# Side-chain replacements in a minibinder against methylated-DNA--protein-cysteine methyltransferase

The binder covered a mixed surface of helix, strand and loop on the methylated-DNA--protein-cysteine methyltransferase from Actinomycetes, where prolines and other nonpolar residues lay alongside acidic side chains.

Target sequence: MGVSTTHETSDVSRRYRSVPTPVDDVLLLAEGEWLIGLYFANHRIPESEWGSLAGDDDPVLSPAVAQLDEYFAGLRQDFDLPLLPRGGALAESIWRLLLDIPYGTTTSYGAIATQLGDRSLAQQVGQAVGRNPIAIIIPCHRVIGADGSLTGFGGGLERKRILLGLEEPSAEDAGRLF

Starting binder, 77 residues: MSMRERARRLFERVARRSRRFARRGDSEDFLKWFAYLGGRVLELASERLSPEEYEEAREAFEELLEELVEEYRRAAR

Here is the predicted structure of the unmutated complex.
């Protein structure tokens, strides 16, 4: 078959995978060499924007699926993936701060706003948390209200509660196979 | 501790994790997630373990899965 492969080397191409997780089936999106999206089943991303179905050897999505499986299995706490979350400059700054929230910890919307230099931005922090294009991996579920309330998570309160519960220390040790 | 023992302990933790995901009292949902996540862990390990070590891990996983399925069958009676 005389299929041209010109669509790869200089062009950005979009691919997807749909995979199961304990909190939902998720849609993963990659573009070029970057992970650009992780969305729960309640997303509104039109199929025309998903690109092509990725194979099991996709250089971005295959590692993303593997690391997500390890995370849910309790064998990974941090992700090592090439992330390109797209939004306005403020949202992108907020998402970078979220990446610094350690596994098993939480912070508040106000604390994030203070890190941005303006505590009055707490509402905008909440909006960015809710619009996080790469859920779980950019850990927006780790941001909670100052009173402990679980608001602002785009995947819904039940998924947020499950993710936070998952990250709480277990009485049993978490070991490695190797 | 042997590879077999380390793998057994690991998969016991995966099973406890999987039970936290399952709806309360839904053993079929628990077994589904344990089988899925345990299988993914084995597949990922195939690149990091010797063939002998991989077989020990696979046997530990399959043994635990069989034990849990049997527990489910007994509880369903």
């Amino acid at each position: 078959m005389g299929v041209s492969t010109t669509h790869e080397t200089s062009d950005v191409s979009r691919r997807y995978r749909s995979v199961p997780t304990p909190v939902d089936d998720v849609l993963l999106l990659a573009e070029g060499e970057w992970l650009i999206g992780l969305y729960f089943a309640n997303h509104r991303i039109p199929e025309s924007e998903w690109g092509s179905l990725a194979g099991d050897d996709d250089p971005v999505l295959s590692p993303a699926v593997a690391q997500l499986d390890e995370y849910f299995a309790g064998l990974r706490q941090d992700f090592d993936l090439p992330l390109l979350p797209r939004g306005g400059a403020l949202a992108e700054s907020i998402w970078r701060l979220l990446l610094d929230i350690p596994y098993g910890t939480t912070t508040s919307y106000g604390a994030i706003a203070t890190q941005l230099g303006d505590r009055s931005l707490a509402q905008q922090v909440g909006q960015a948390v809710g619009r996080n294009p790469i859920a779980i991996i950019i850990p927006c579920h780790r941001v909670i209200g100052a009173d402990g309330s679980l608001t602002g998570f785009g995947g819904g309160l039940e998924r947020k509660r499950i993710l936070l519960g998952l990250e709480e220390p277990s009485a049993e040790d978490a070991g490695r196979l190797f | 501790m042997s590879m077999r023992e380390r793998a057994r302990r690991l998969f016991e933790r995966v099973a406890r994790r999987s039970r936290r995901f399952a709806r309360r009292g839904d053993s079929e949902d628990f077994l589904k997630w344990f089988a899925y996540l345990g299988g993914r862990v084995l597949e990922l390990a195939s690149e990091r373990l010797s063939p002998e070590e991989y077989e020990e891990a696979r046997e530990a996983f399959e043994e635990l899965l069989e034990e849990l399925v049997e527990e489910y069958r007994r509880a369903a009676r």

The binder's first helix lay against target residues including Leu75, Leu166, Glu172 and Asp173. Its second helix covered the target's Pro20 to Pro22 and the helical face bearing Ala66, Asp69 and Phe72.

All structures and all changes in binding were computed, and none was checked by experiment. A script made each replacement in the template, meaning the best design up to that point.

## Arginine 16 to lysine

Replacing arginine 16 with lysine left predicted affinity about the same, and the template was kept. In the first helix, Arg16 had rested against the target's Glu172, while lysine formed a salt bridge with it. Both side chains are long and positive, which probably made them interchangeable here.

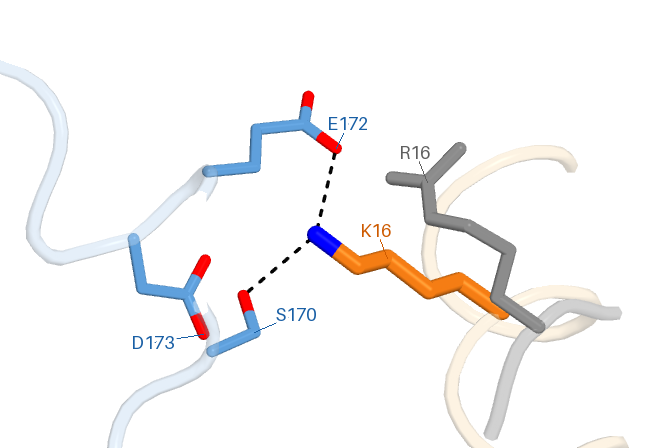
Arginine 16 to lysine, with the old side chain in gray, the new one in orange, and target residues Ser170, Glu172 and Asp173 in blue. The close-ups each come from a single predicted structure, whose polar contacts are dashed; the text follows the consensus of the predictions, so the two can differ.

## Leucine 37 to tryptophan

Predicted affinity decreased sharply when leucine 37 became tryptophan, and the design was dropped. Leu37, in the second helix, had packed against the target's Phe72. The variant had no reliable binding pose, so crowding by the much larger indole ring remained only a plausible explanation.

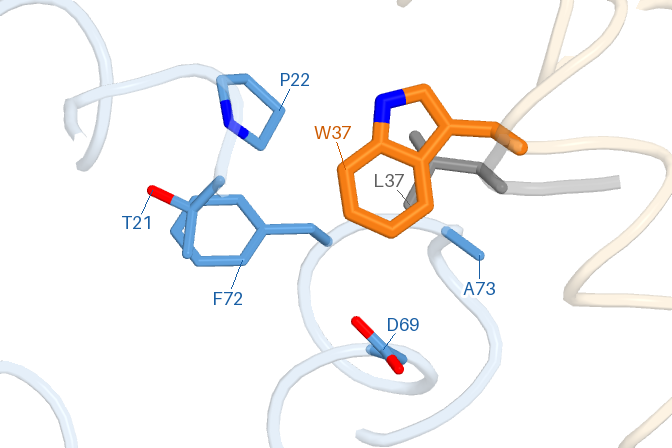
Leucine 37 to tryptophan, with target residues Pro22, Asp69, Phe72 and Ala73.

## Leucine 44 to arginine

Changing leucine 44 to arginine increased predicted affinity, and this design became the template. From the second helix, leucine had touched the target's Ala66 and Glu70. Arginine kept the Ala66 contact and formed a salt bridge with the target's Asp69. A hydrocarbon stem ending in a positive charge apparently suited this acidic helix better than a purely nonpolar group.

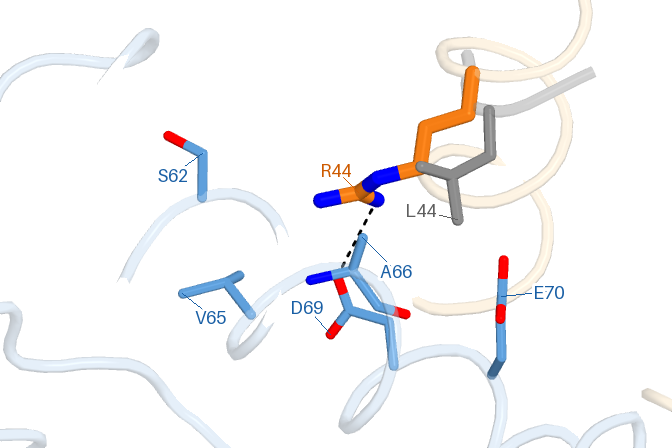
Leucine 44 to arginine, near target residues Ala66, Asp69 and Glu70.

## Arginine 44 to valine

The replacement of arginine 44 with valine decreased predicted affinity, so Arg44 stayed. Valine met the target's Glu70 and Phe178 instead of Ala66 and Asp69. Elsewhere, binder Arg20 lost a hydrogen bond to the backbone of target Leu166, and binder Leu37 lost contact with target Ala73. Valine, like leucine, could offer no salt bridge, again suggesting that reach and charge mattered.

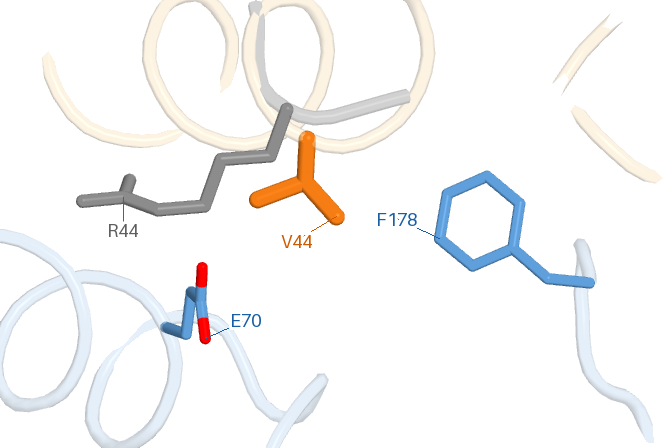
Arginine 44 to valine, with the old binder laid onto the new pose beside target residues Glu70 and Phe178.

## Arginine 40 to tyrosine

A large decrease in predicted affinity followed the change of arginine 40 to tyrosine, which was discarded. Arg40, in the second helix, had packed against the target's Asp69 and formed a salt bridge with it, despite a like charge nearby. The variant could not be placed with confidence. Lost charge pairing and a bulky, rigid ring may both have contributed.

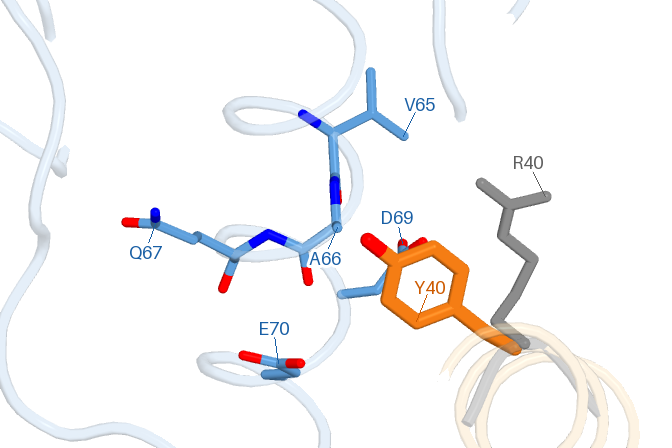
Arginine 40 to tyrosine, laid onto the earlier pose near target residues Val65, Ala66, Asp69 and Glu70.

## Tyrosine 36 to serine

With tyrosine 36 changed to serine, predicted affinity decreased steeply, and the template stood. The tyrosine had extended from the second helix to the target's Pro20, and no dependable complex emerged without it. Aromatic rings pack well against proline, and serine was probably too short to substitute.

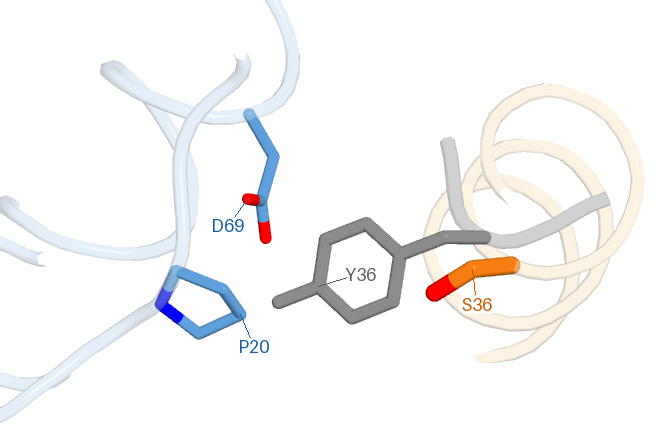
Tyrosine 36 to serine, laid onto the earlier pose with target residues Pro20 and Asp69.

## Phenylalanine 21 to methionine

Exchanging phenylalanine 21 for methionine greatly decreased predicted affinity, and the replacement was not kept. In the first helix, Phe21 had contacted a nonpolar patch formed by the target's Pro22, Phe72, Ile162 and Leu166. Methionine is also nonpolar, and its design gave no trustworthy pose, so the contacts left the size of the loss unexplained.

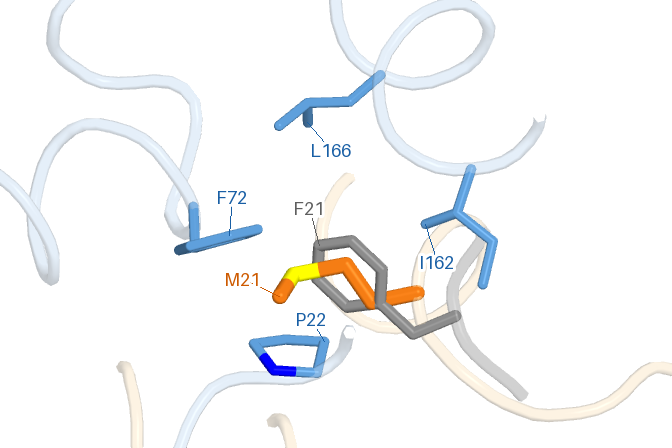
Phenylalanine 21 to methionine, laid onto the earlier pose among target residues Pro22, Phe72, Ile162 and Leu166.

## Arginine 16 to glutamate

Predicted affinity held roughly steady when arginine 16 became glutamate, leaving the template in place. Arg16 had both packed and paired its charge with the target's Glu172, whereas glutamate made no lasting contact. Binder Arg17 also lost its hydrogen bond to the backbone of target Leu166. Tolerance of a reversed charge suggested that this salt bridge contributed little.

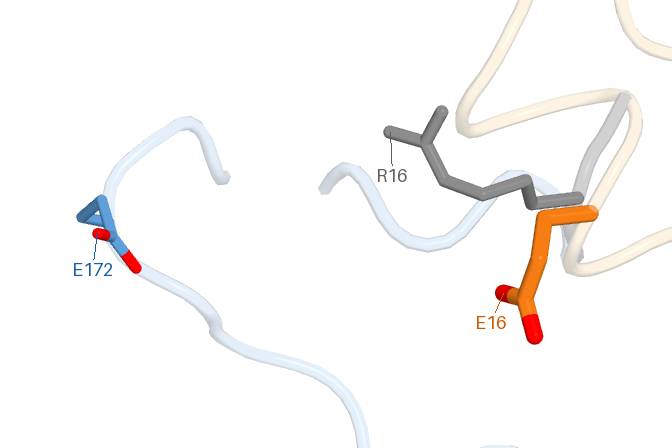
Arginine 16 to glutamate, beside target residue Glu172.

## Tryptophan 33 to leucine

Converting tryptophan 33 to leucine caused a large decrease in predicted affinity, so tryptophan was retained. From the second helix, Trp33 had spanned the target's Pro20, Thr21 and Pro22. The variant's position on the target was uncertain, but leucine probably could not cover this stretch as a broad, flat ring did.

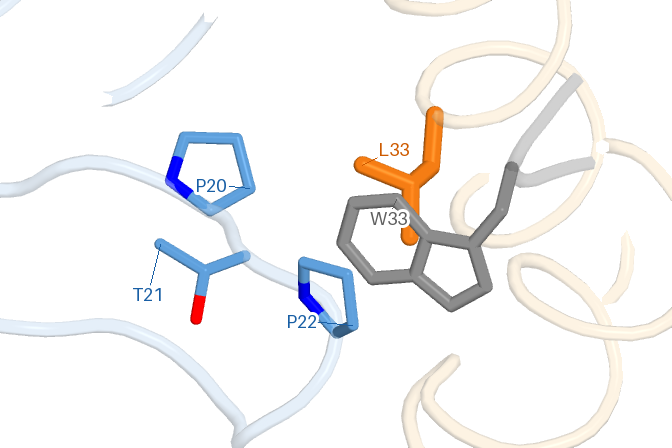
Tryptophan 33 to leucine, with target residues Pro20, Thr21 and Pro22.

## Arginine 40 to glycine

The change of arginine 40 to glycine decreased predicted affinity and was set aside. Glycine made no stable target contact, so the salt bridge to the target's Asp69 disappeared, and binder Phe21 also lost target Ile162. The binder's Tyr36 and Leu37 gained contacts with Asp69, including a hydrogen bond from Tyr36. This partial compensation may explain why glycine cost less than tyrosine had.

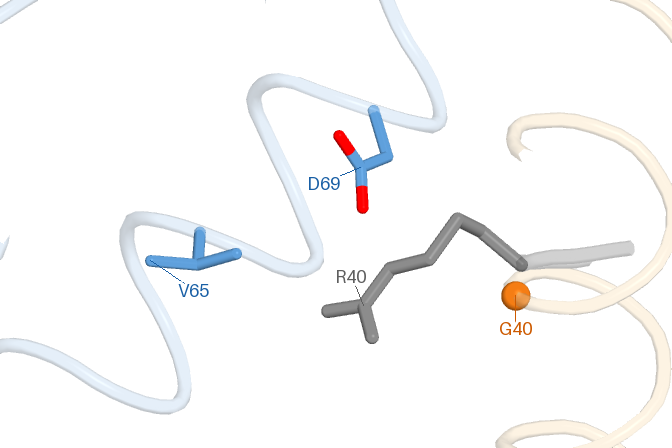
Arginine 40 to glycine, near target residues Val65 and Asp69.

## Leucine 10 to histidine

Replacing leucine 10 with histidine strongly decreased predicted affinity, and the template was unchanged. Leu10, in the first helix, had nestled against the target's Leu75 and Leu177. No convincing pose was found for the variant. A polar imidazole was presumably a poorer partner for these leucines.

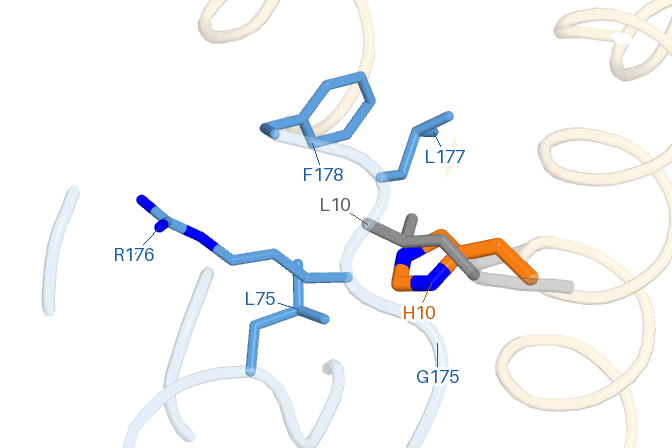
Leucine 10 to histidine, with target residues Leu75, Leu177 and Phe178.

## Arginine 17 to phenylalanine

Predicted affinity increased when arginine 17 became phenylalanine, which joined Arg44 in a new template. In the first helix, arginine had touched the target's Ala73, Gly74 and Leu166 and hydrogen-bonded to the Leu166 backbone. Phenylalanine gave up that bond, kept the packing and also reached the target's Phe72.

The pose shifted, with binder Arg20 gaining a hydrogen bond to the backbone of target Glu168 and binder Phe21 leaving target Ile162. An aromatic ring seemed a better match for this largely nonpolar surface, although the shift may also have helped.

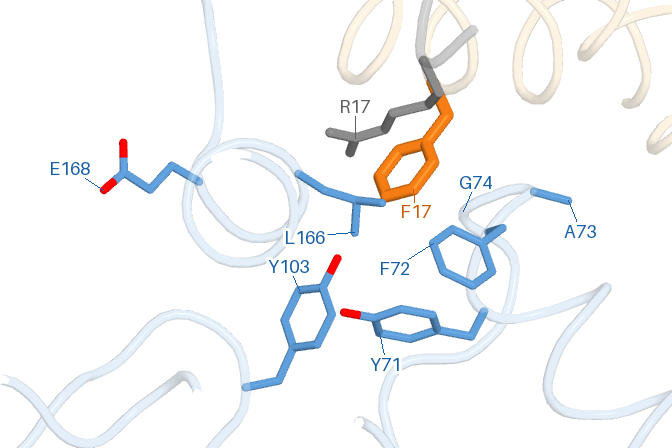
Arginine 17 to phenylalanine, among target residues Phe72, Ala73, Gly74 and Leu166.

## Phenylalanine 21 to alanine

Changing phenylalanine 21 to alanine increased predicted affinity, and the replacement was carried forward with Phe17 and Arg44. Phe21 had touched the target's Pro22 and Leu166, while alanine reached only Pro22. Binder Arg16 gained a salt bridge with target Asp173, whereas binder Phe17 lost target Phe72 and binder Arg20 lost its bond to target Glu168.

These contacts did not readily explain the gain. With Phe17 one helical turn away, a small residue may have let the helix settle more comfortably. Methionine had been tried alongside Arg17, so the opposite outcomes could reflect that different neighbor.

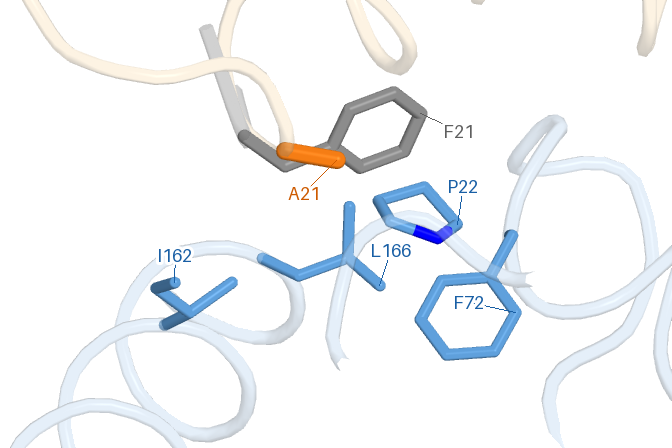
Phenylalanine 21 to alanine, with target residues Pro22, Phe72, Ile162 and Leu166.

## Leucine 10 to histidine, alongside Phe17 and Ala21

In the updated template, changing leucine 10 to histidine decreased predicted affinity, and leucine stayed. Histidine traded the contact with the target's Leu75 for packing against its Gly74 and Leu177 and a hydrogen bond to its Ala73 backbone.

As the pose moved, binder Arg13 gained hydrogen bonds to target Tyr103 and the Leu166 backbone, and binder Phe17 reached target Pro22. However, binder Val14 lost target Ala73 and Leu75, and binder Arg16 no longer packed against target Glu172. The new polar bonds apparently did not repay the lost nonpolar packing.

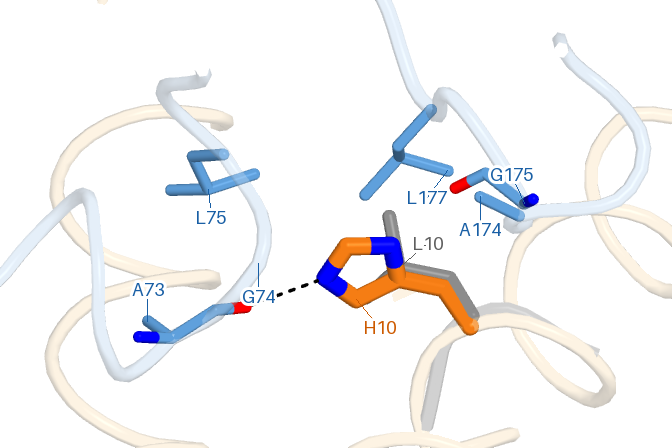
Leucine 10 to histidine, with the old binder laid onto the new pose near target residues Ala73, Gly74, Leu75 and Leu177.

## Methionine 1 to proline

Replacing methionine 1 with proline had little effect on predicted affinity and was not adopted. Neither residue made a persistent target contact from the loop at the binder's amino terminus, consistent with a position outside the interface.

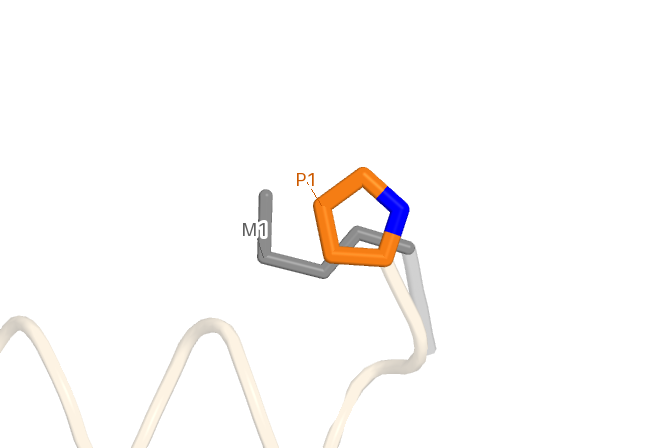
Methionine 1 to proline, with no target residue close enough to be drawn.

## Alanine 45 to isoleucine

Predicted affinity was essentially unchanged after alanine 45 became isoleucine, and the template remained. Neither side chain steadily engaged the target from this second-helix position. The neighboring binder Arg44 gained a salt bridge with target Glu70, but lost target Ala66 and approached the like charge of target Arg76. These effects may have offset one another.

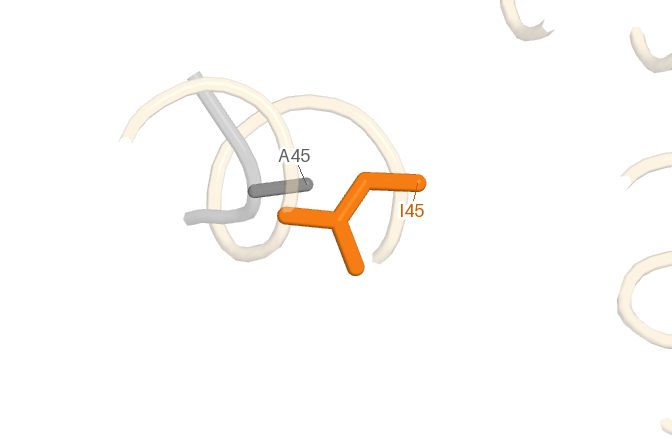
Alanine 45 to isoleucine, with no target residue near enough to appear.

## Leucine 44 to arginine, arginine 17 to phenylalanine and phenylalanine 21 to alanine together

The best design overall carried these three replacements. Its predicted affinity was far above that of the starting binder, and its interface was modelled with confidence.

Final binder: MSMRERARRLFERVARFSRRAARRGDSEDFLKWFAYLGGRVLERASERLSPEEYEEAREAFEELLEELVEEYRRAAR

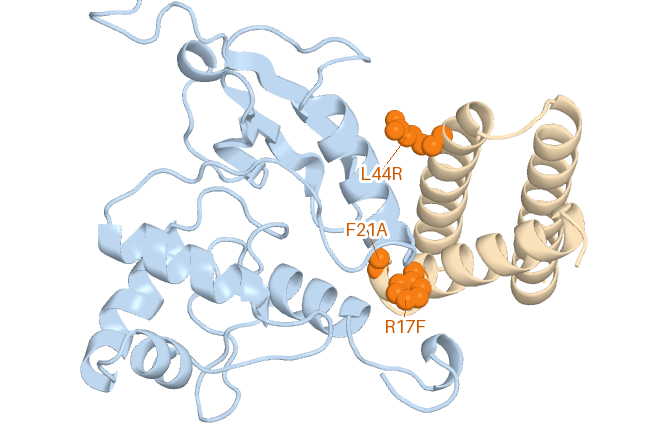
The whole final complex, with the target in pale blue, the binder in pale orange, and side chains that differ from the start as orange spheres.

The predictions favored a binder built around nonpolar packing. Its aromatic Trp33 and Tyr36 covered the target's Pro20 to Pro22 stretch, Leu37 met target Phe72 and Ala73, and Leu10 met target Leu75. Phenylalanine was preferred to arginine at binder position 17, against target Ala73, Gly74 and Leu166. With that ring present, alanine was preferred to phenylalanine at position 21.

Beside the target's acidic helix, the predictions favored arginine at binder positions 40 and 44, although only Arg40 kept its salt bridge to target Asp69 in the final model. Charge mattered little at binder position 16, and positions 1 and 45 tolerated the replacements tried.

The binder changes to avoid, on these predictions, were smaller nonaromatic residues at 33 or 36, tryptophan's bulk at 37, polar histidine at 10, methionine at 21 alongside Arg17, and loss of the long, positive side chains at 40 or 44.